# Minibinder variants against centromere protein X

The target is centromere protein X from Caenorhabditis.

Target sequence: MVMHIKQSTVRSMLIVARRGKKRLNLDPDALAVLTALINLLAQESVARAAQSAANTGSRHVTKEHLKRVIAQLMLDFAI

Starting binder sequence: EESALRELLKEVKDYSSDNDKEFLREAKGVVKVFLYFLYGVLIEEDEDSEESKEAAKMTKEFIAELEKNDDDDEDLKEFIKKFN

A model of the two together, with the target as the first chain:
Amino acid sequence: MVMHIKQSTVRSMLIVARRGKKRLNLDPDALAVLTALINLLAQESVARAAQSAANTGSRHVTKEHLKRVIAQLMLDFAI
Amino acid sequence: EESALRELLKEVKDYSSDNDKEFLREAKGVVKVFLYFLYGVLIEEDEDSEESKEAAKMTKEFIAELEKNDDDDEDLKEFIKKFN
């Protein structure tokens, strides 16, 4: 599966992230890099969820597996 | 281990250091919105914690922003469906 979350979607994420700050111009190349980052992150979340299920002998990804993956990713990105 | 993700993060850090020191902060902000959105849509935990409240707020703001722009991202929708 190939993820192609659109630049416009990632732009909406950036607008939310900027809430309460003065307006900043967005370089089109910067938006493309952020879009690539989010798509790689989405692919990584799927891969880690599948690995987490495999590590527990489960054939299904559970809510507990997803919680663990999201927590791991938050730590990896220091947020 | 995802080497492409690590390489891209390194490029973000280098670009921010050389050109725009705020860019790394914005990249982390976008990542936070995305991860909190996943938490809010997929996990749907109790809203009692401060983290759950912040995630719910970010999720609602992100969805509202998508609706304002009439943005219909089918790949994002399919991604969410894979975890249901």

All structures and binding outcomes here are predictions from modeled complexes, not measurements.

## 1. Phe34Tyr, Tyr36Asp, Glu65Lys, Asp71Glu

The predicted binding call for Phe34Tyr, Tyr36Asp, Glu65Lys and Asp71Glu is a large loss against the starting design, which remains the template (the best design so far). Originally, binder Phe34 sits among target Met13, Ile38, Leu41 and Ala42, and Tyr36 rests on target Met74. Binder Glu65 lies against target Ser12 and Ile15, while Asp71 pairs with target Lys6. The variant has no reliable placement, so its contacts are unknown. Putting a hydroxyl and a charge against nonpolar surfaces may be costly.

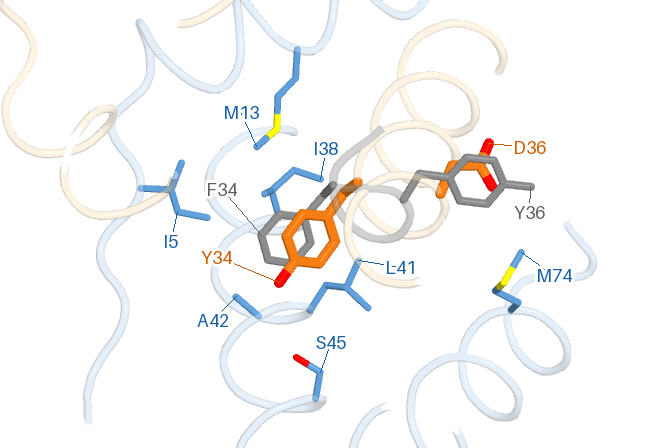
Phe34Tyr and Tyr36Asp near target Met13, Ile38, Leu41 and Met74, with old side chains gray, new ones orange and target residues blue. These views use one predicted model apiece and draw its polar contacts as dashes; the description keeps to bonds found in a majority of the models.

## 2. Leu8Gln, Val31Ala

Leu8Gln with Val31Ala is predicted to strengthen binding, and this variant becomes the template. In binder helix 1, Gln8 keeps leucine's packing on target Ala36, Leu37 and Leu40 and adds a hydrogen bond to the target's Val33 backbone. In helix 2, the smaller Ala31 trades target Leu37, Leu41 and Phe77 for Ile79. Glutamine plausibly suits its site by combining a carbon stem with a polar tip, though either replacement could supply the gain.

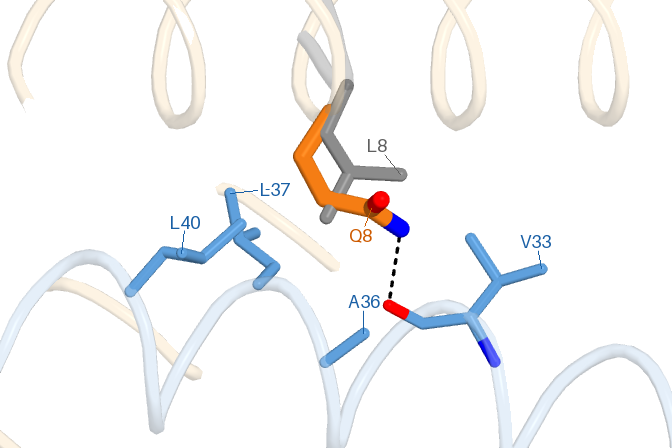
Leu8Gln with target Val33, Ala36, Leu37 and Leu40.

## 3. Lys28Leu, Leu42Ala

With Lys28Leu and Leu42Ala, predicted binding strength seems level with the template, which is kept. Both lie in binder helix 2. Lys28 rests on target Ala78, whereas leucine only grazes that region. Ala42 still meets target Leu66 and adds packing and a backbone hydrogen bond to target Lys63, suggesting that a small side chain suffices here.

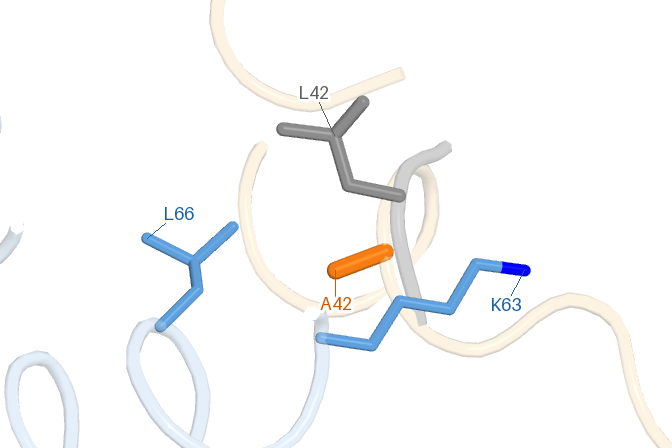
Leu42Ala beside target Lys63 and Leu66.

## 4. Leu9Met, Glu26Asp, Glu74Asp, Phe79Leu

Leu9Met, Glu26Asp, Glu74Asp and Phe79Leu together make the binder bind better in the model, and all enter the template. Binder Asp26 preserves the salt bridges to target Arg18 and Arg23 despite its shorter reach. Met9 touches target Leu37 and Phe77 more lightly than leucine, and position 74 has no lasting contact either way.

Binder Leu79 keeps target Met3 but leaves Ala42 and Val46. Nearby, binder Lys82 and Phe83 pick up target Val46 and Ala49, respectively. Helix 4 may settle better around the smaller residue, but no replacement is tested alone.

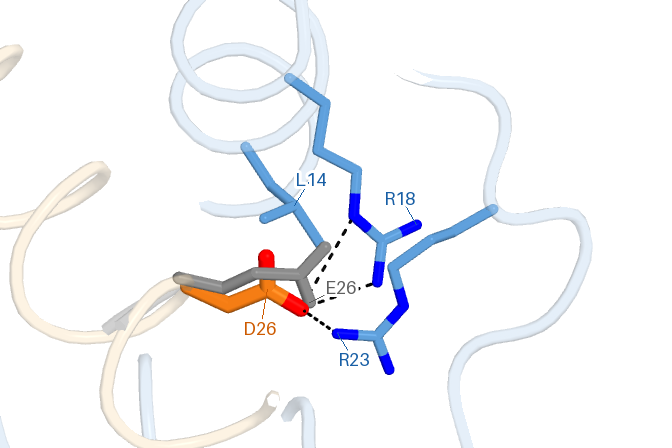
Glu26Asp with target Leu14, Arg18 and Arg23.

## 5. Glu2Phe, Glu44Ala

Under Glu2Phe and Glu44Ala, interaction with the target is expected to be disfavoured, so the template stands. Binder Glu2 has a salt bridge to target Arg48 and a backbone hydrogen bond to target Glu44; Phe2 lies on target Phe77 instead. Binder Ala44 gives up a salt bridge to target Lys63, which binder Asp46 takes over. Binder Leu5 also loses target Leu41 and Glu44, and Gln8 loses its hydrogen bond, so a displaced helix 1 may explain the loss.

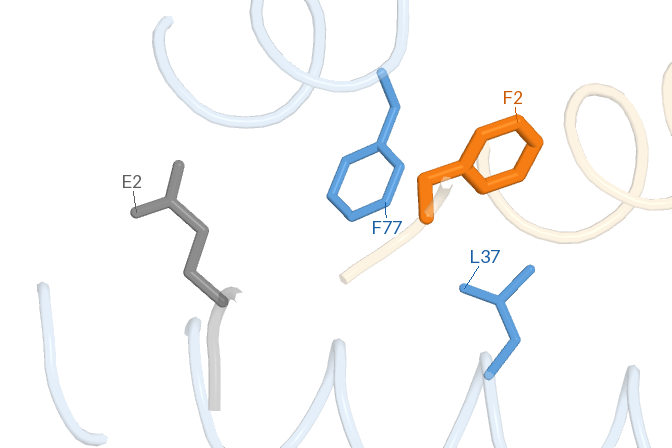
Glu2Phe near target Leu37 and Phe77, with the old binder overlaid on the new pose.

## 6. Leu5Phe, Gln8Trp, Ala27Thr, Phe83Glu

The computed call for Leu5Phe, Gln8Trp, Ala27Thr and Phe83Glu is a large loss, and none is retained. Binder Leu5 fits against target Leu40, Leu41, Glu44 and Phe77, but Phe5 keeps only Phe77. Trp8 lacks glutamine's hydrogen bond and shifts to target Leu37 and Phe77, while Thr27 leans on target Leu34. Glu83 abandons phenylalanine's patch of target Val46, Ala49, Val61 and Leu66. Both bulky rings in helix 1 and a charge facing that nonpolar patch are plausible causes.

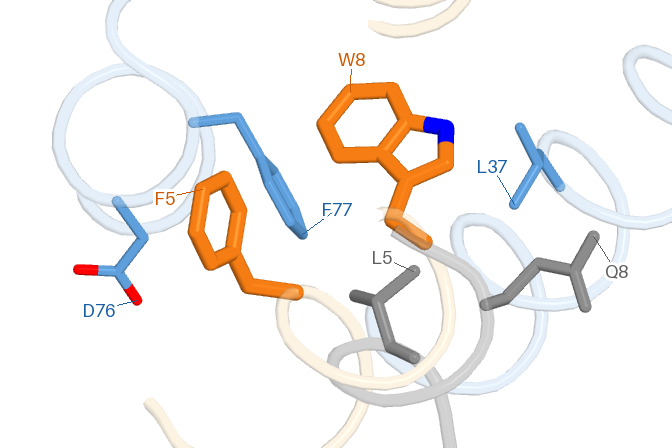
Leu5Phe and Gln8Trp near target Leu37, Asp76 and Phe77, with the old binder overlaid on the new pose.

## 7. Glu1His, Ala4Asp, Asp20Asn, Met58Ile

Glu1His, Ala4Asp, Asp20Asn and Met58Ile leave predicted binding essentially unchanged, and the template stays. Binder positions 1 and 58 only skim the target before and after, while Asp4 sits closer against target Leu40 than alanine does. Asn20 drops a salt bridge to target Arg23, suggesting that this loop's charge pair is dispensable.

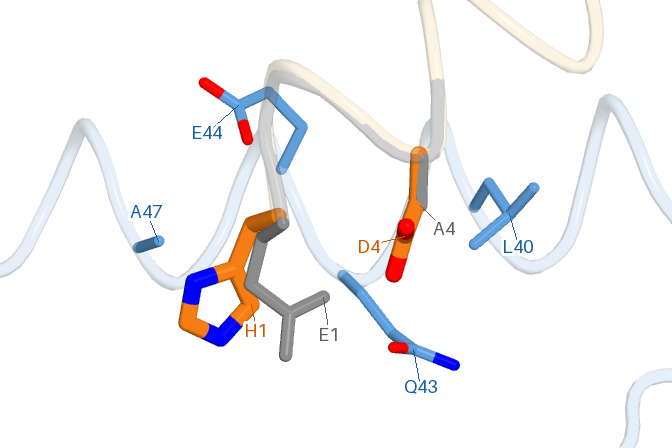
Glu1His and Ala4Asp near target Leu40, Gln43 and Glu44.

## 8. Glu2Lys, Met58Tyr

Modeled binding strength with Glu2Lys and Met58Tyr seems level with the template, so neither is adopted. Binder Lys2 loses glutamate's contacts with target Glu44 and Arg48. In helix 3, Tyr58 reaches target Val16 and Arg19, which methionine only brushes, and hydrogen-bonds to the arginine. The effects may cancel, or both may be minor.

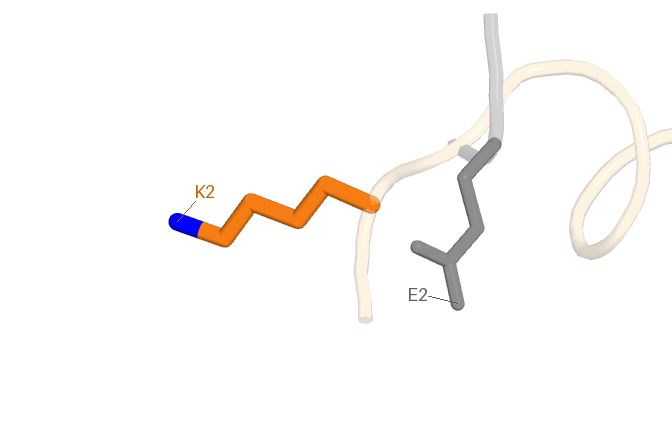
Glu2Lys, with the old binder overlaid on the new pose and no target residue close enough to draw.

## 9. Glu7Lys, Asp73Leu

Glu7Lys and Asp73Leu make the binder bind better by prediction, and both join the template. Binder position 7 has no persistent contact in either form. Loop residue Asp73 hydrogen-bonds to target Thr9 and the Lys6 backbone, whereas Leu73 has no stable partner. Elsewhere, binder Met9 gains target Phe77, and Ile43 gains target Leu66 and a backbone hydrogen bond to Lys63. The replaced residues' own contacts do not explain the improvement, which may be indirect.

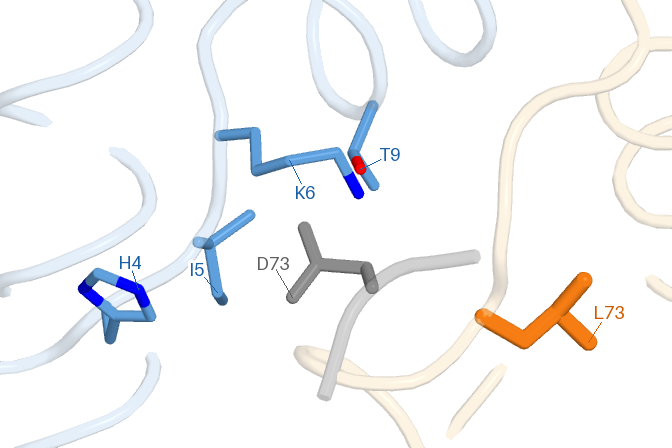
Asp73Leu near target His4, Ile5, Lys6 and Thr9.

## 10. Ala4Ile, Leu5Ile, Ala27His, Glu65Val

With Ala4Ile, Leu5Ile, Ala27His and Glu65Val, interaction is predicted to be strongly disfavoured, and the template holds. Binder Ile4 loosens on target Leu40, Ile5 keeps leucine's partners, His27 presses on target Leu37, and Val65 adds target Val16 to Ser12 and Ile15. Binder Gln8 and Tyr15 lose their hydrogen bonds to target Val33 and Asp27, respectively. Beta-branched residues suit helices less well, and histidine may crowd alanine's space, but the cause is unresolved.

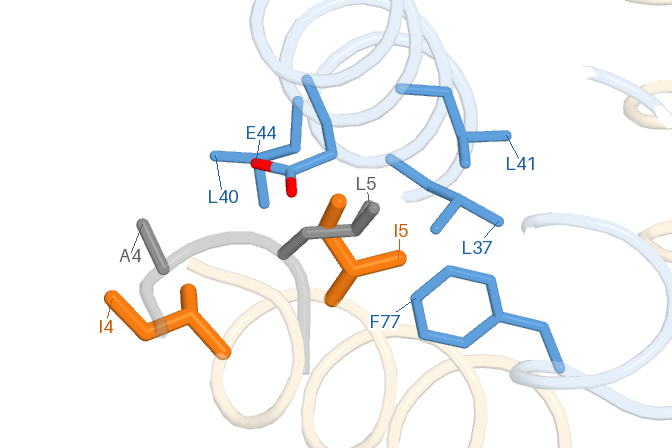
Leu5Ile and Ala4Ile near target Leu37, Leu40, Leu41, Glu44 and Phe77.

## 11. Leu42Ala, Asn84Ser

The predicted call for Leu42Ala with Asn84Ser is no change, and the template is kept. Binder Ala42 loses target Leu66 this time, and terminal Ser84 loses asparagine's faint touch on target Val61. Neither contact appears essential.

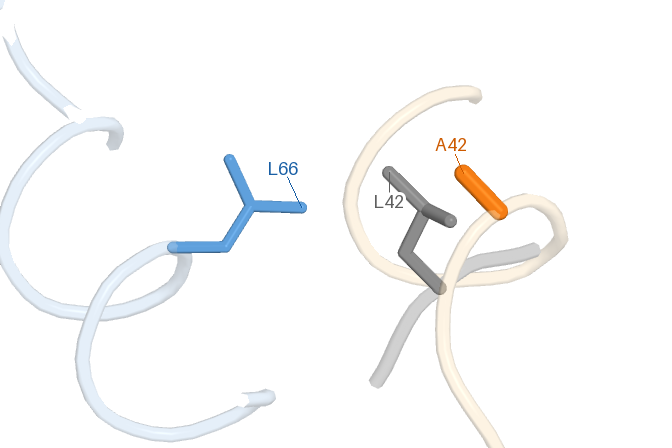
Leu42Ala beside target Leu66.

## 12. Phe62Leu, Asn84Ser

Phe62Leu with Asn84Ser leaves computed binding about the same, so neither is carried forward. In binder helix 3, Leu62 keeps target Ser12 and Met13 but no longer reaches Thr9. Ser84 again has no regular partner. A smaller hydrophobic side chain seems sufficient at 62.

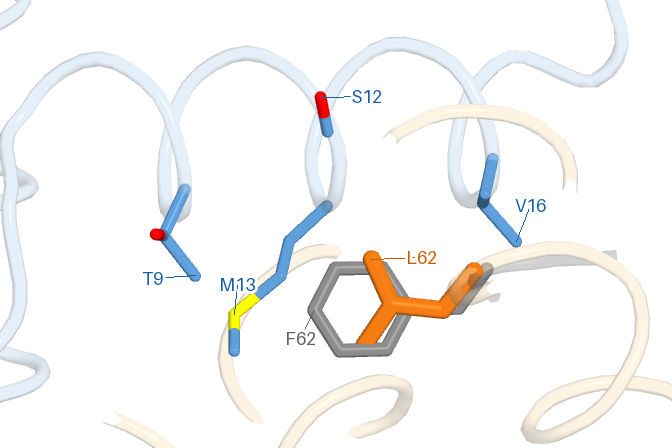
Phe62Leu facing target Thr9, Ser12, Met13 and Val16.

## 13. Arg25Asp, Lys32Arg, Tyr36His, Phe62Leu

With Arg25Asp, Lys32Arg, Tyr36His and Phe62Leu, predicted strength seems level with the template, which stands. Binder Asp25 removes a positive charge near target Lys21 without forming a salt bridge. Arg32 keeps target Ile79 and adds a hydrogen bond to its backbone. His36 still covers target Met74, and Leu62 again loses target Thr9. Tidier polar contacts evidently need not bring a net gain.

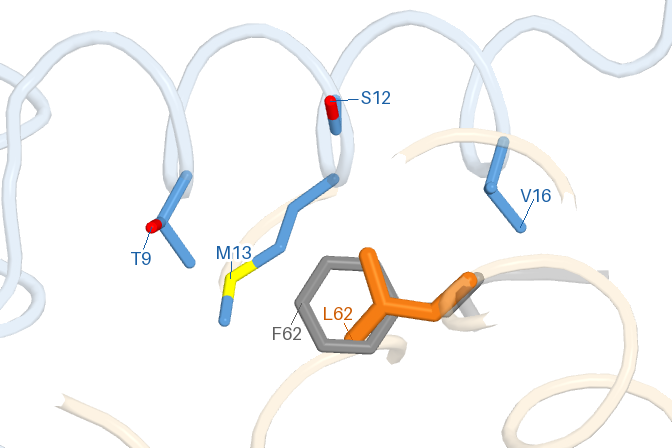
Phe62Leu with target Thr9, Ser12, Met13 and Val16.

## 14. Leu42Ala, Glu45Asp

Leu42Ala and Glu45Asp make the binder bind no differently in the model, and the template stays. Binder Ala42 contacts target Lys63 and Leu66. The shorter loop residue Asp45 loses glutamate's salt bridge to target Lys67, while binder Glu61 gains one to target Arg19, possibly compensating.

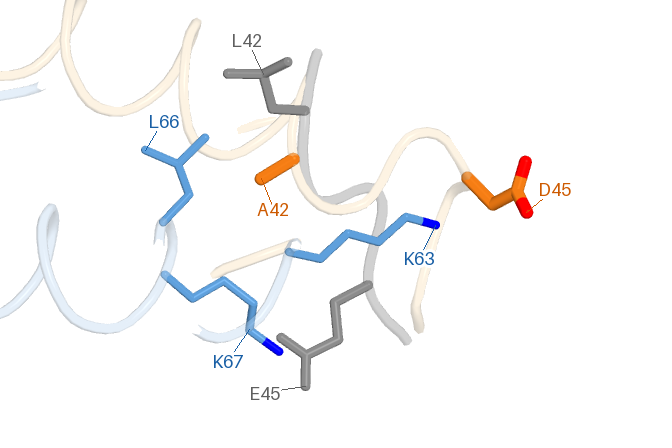
Leu42Ala and Glu45Asp near target Lys63, Leu66 and Lys67.

## 15. Leu42Ala, Phe62Leu

Under Leu42Ala and Phe62Leu, interaction is expected to be largely unaffected, leaving the template in place. Binder Ala42 only brushes target Leu66, and Leu62 holds target Ser12 and Met13 without Thr9. Even together, these trims seem tolerated.

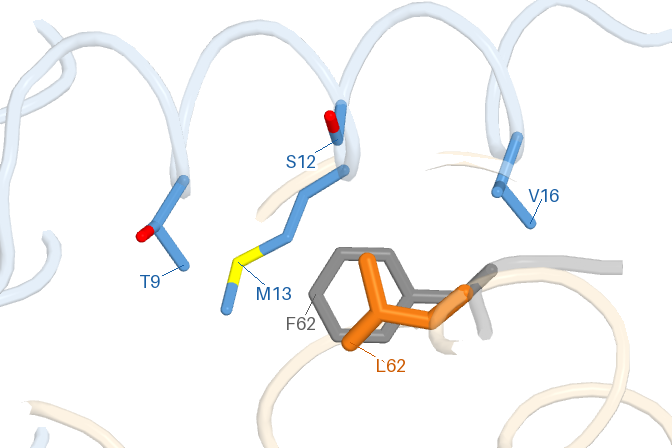
Phe62Leu beside target Thr9, Ser12, Met13 and Val16.

## 16. Leu42Ala, Ile43Ser

The modeled call for Leu42Ala with Ile43Ser is no change, and neither is adopted. Binder Ala42 meets target Lys63 and Leu66. Ser43 loses isoleucine's packing on target Leu66 and backbone hydrogen bond to Lys63, keeping only slight contact with Lys67. Binder Leu38 and Tyr39 gain target Ile70 and Lys67, respectively, which may offset this.

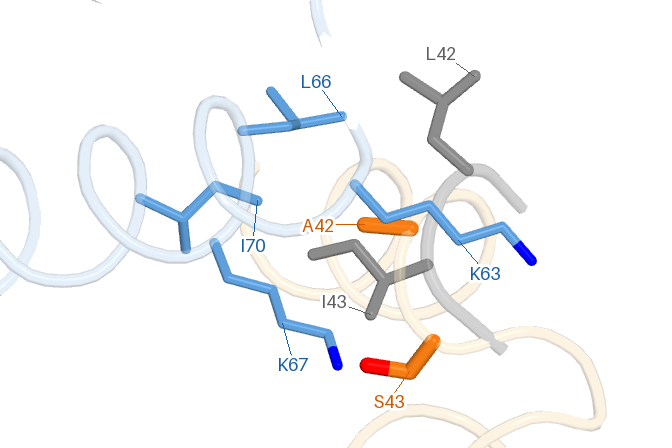
Leu42Ala and Ile43Ser near target Lys63, Leu66, Lys67 and Ile70.

## Final design and target preferences

The best design is variant 9, predicted to bind far better than the start, with a confidently modeled interface. It carries Glu7Lys, Leu8Gln, Leu9Met, Glu26Asp, Val31Ala, Asp73Leu, Glu74Asp and Phe79Leu.

Final sequence: EESALRKQMKEVKDYSSDNDKEFLRDAKGVAKVFLYFLYGVLIEEDEDSEESKEAAKMTKEFIAELEKNDDDLDDLKELIKKFN

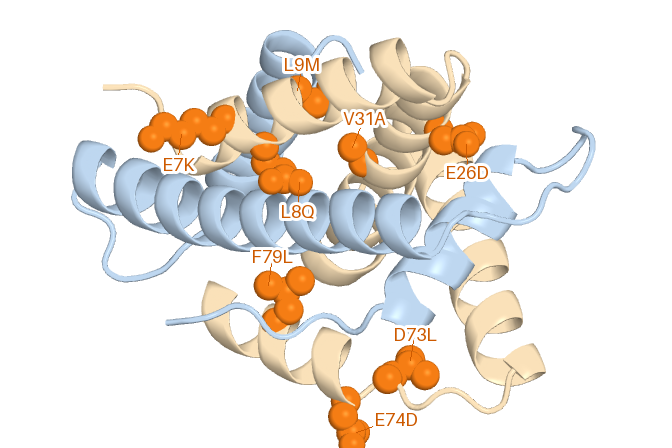
The final complex, with the target pale blue, the binder pale orange and side chains that differ from the start as orange spheres.

The predictions favor a hydrophobic helix 2, with binder Val30, Val33, Phe34 and Leu35 covering target Met13, Leu14, Val16, Ile38, Leu41 and Leu73. Of these binder positions, only 34 is varied, so this rests mainly on the modeled contacts. In helix 1, they favor leucine at 5 and glutamine at 8 against the target's Leu37 and Leu40 surface. In helix 4, they favor nonpolar Leu79 and Phe83 against target Met3, Val46 and Leu66. Acidic binder residues at 26 and at 71, 72 and 75 complement target Arg18 and Lys6, respectively.

Binder positions 42, 43, 62 and 84 tolerate smaller side chains, and extra polar contacts at 32 or 58 bring no evident gain. The predictions argue against combinations that put bulky rings at 5 and 8, enlarge Ala27, replace Glu65, add a hydroxyl at 34 or place acids at 36 or 83. Each of these occurs only alongside other replacements, so its individual cost remains uncertain.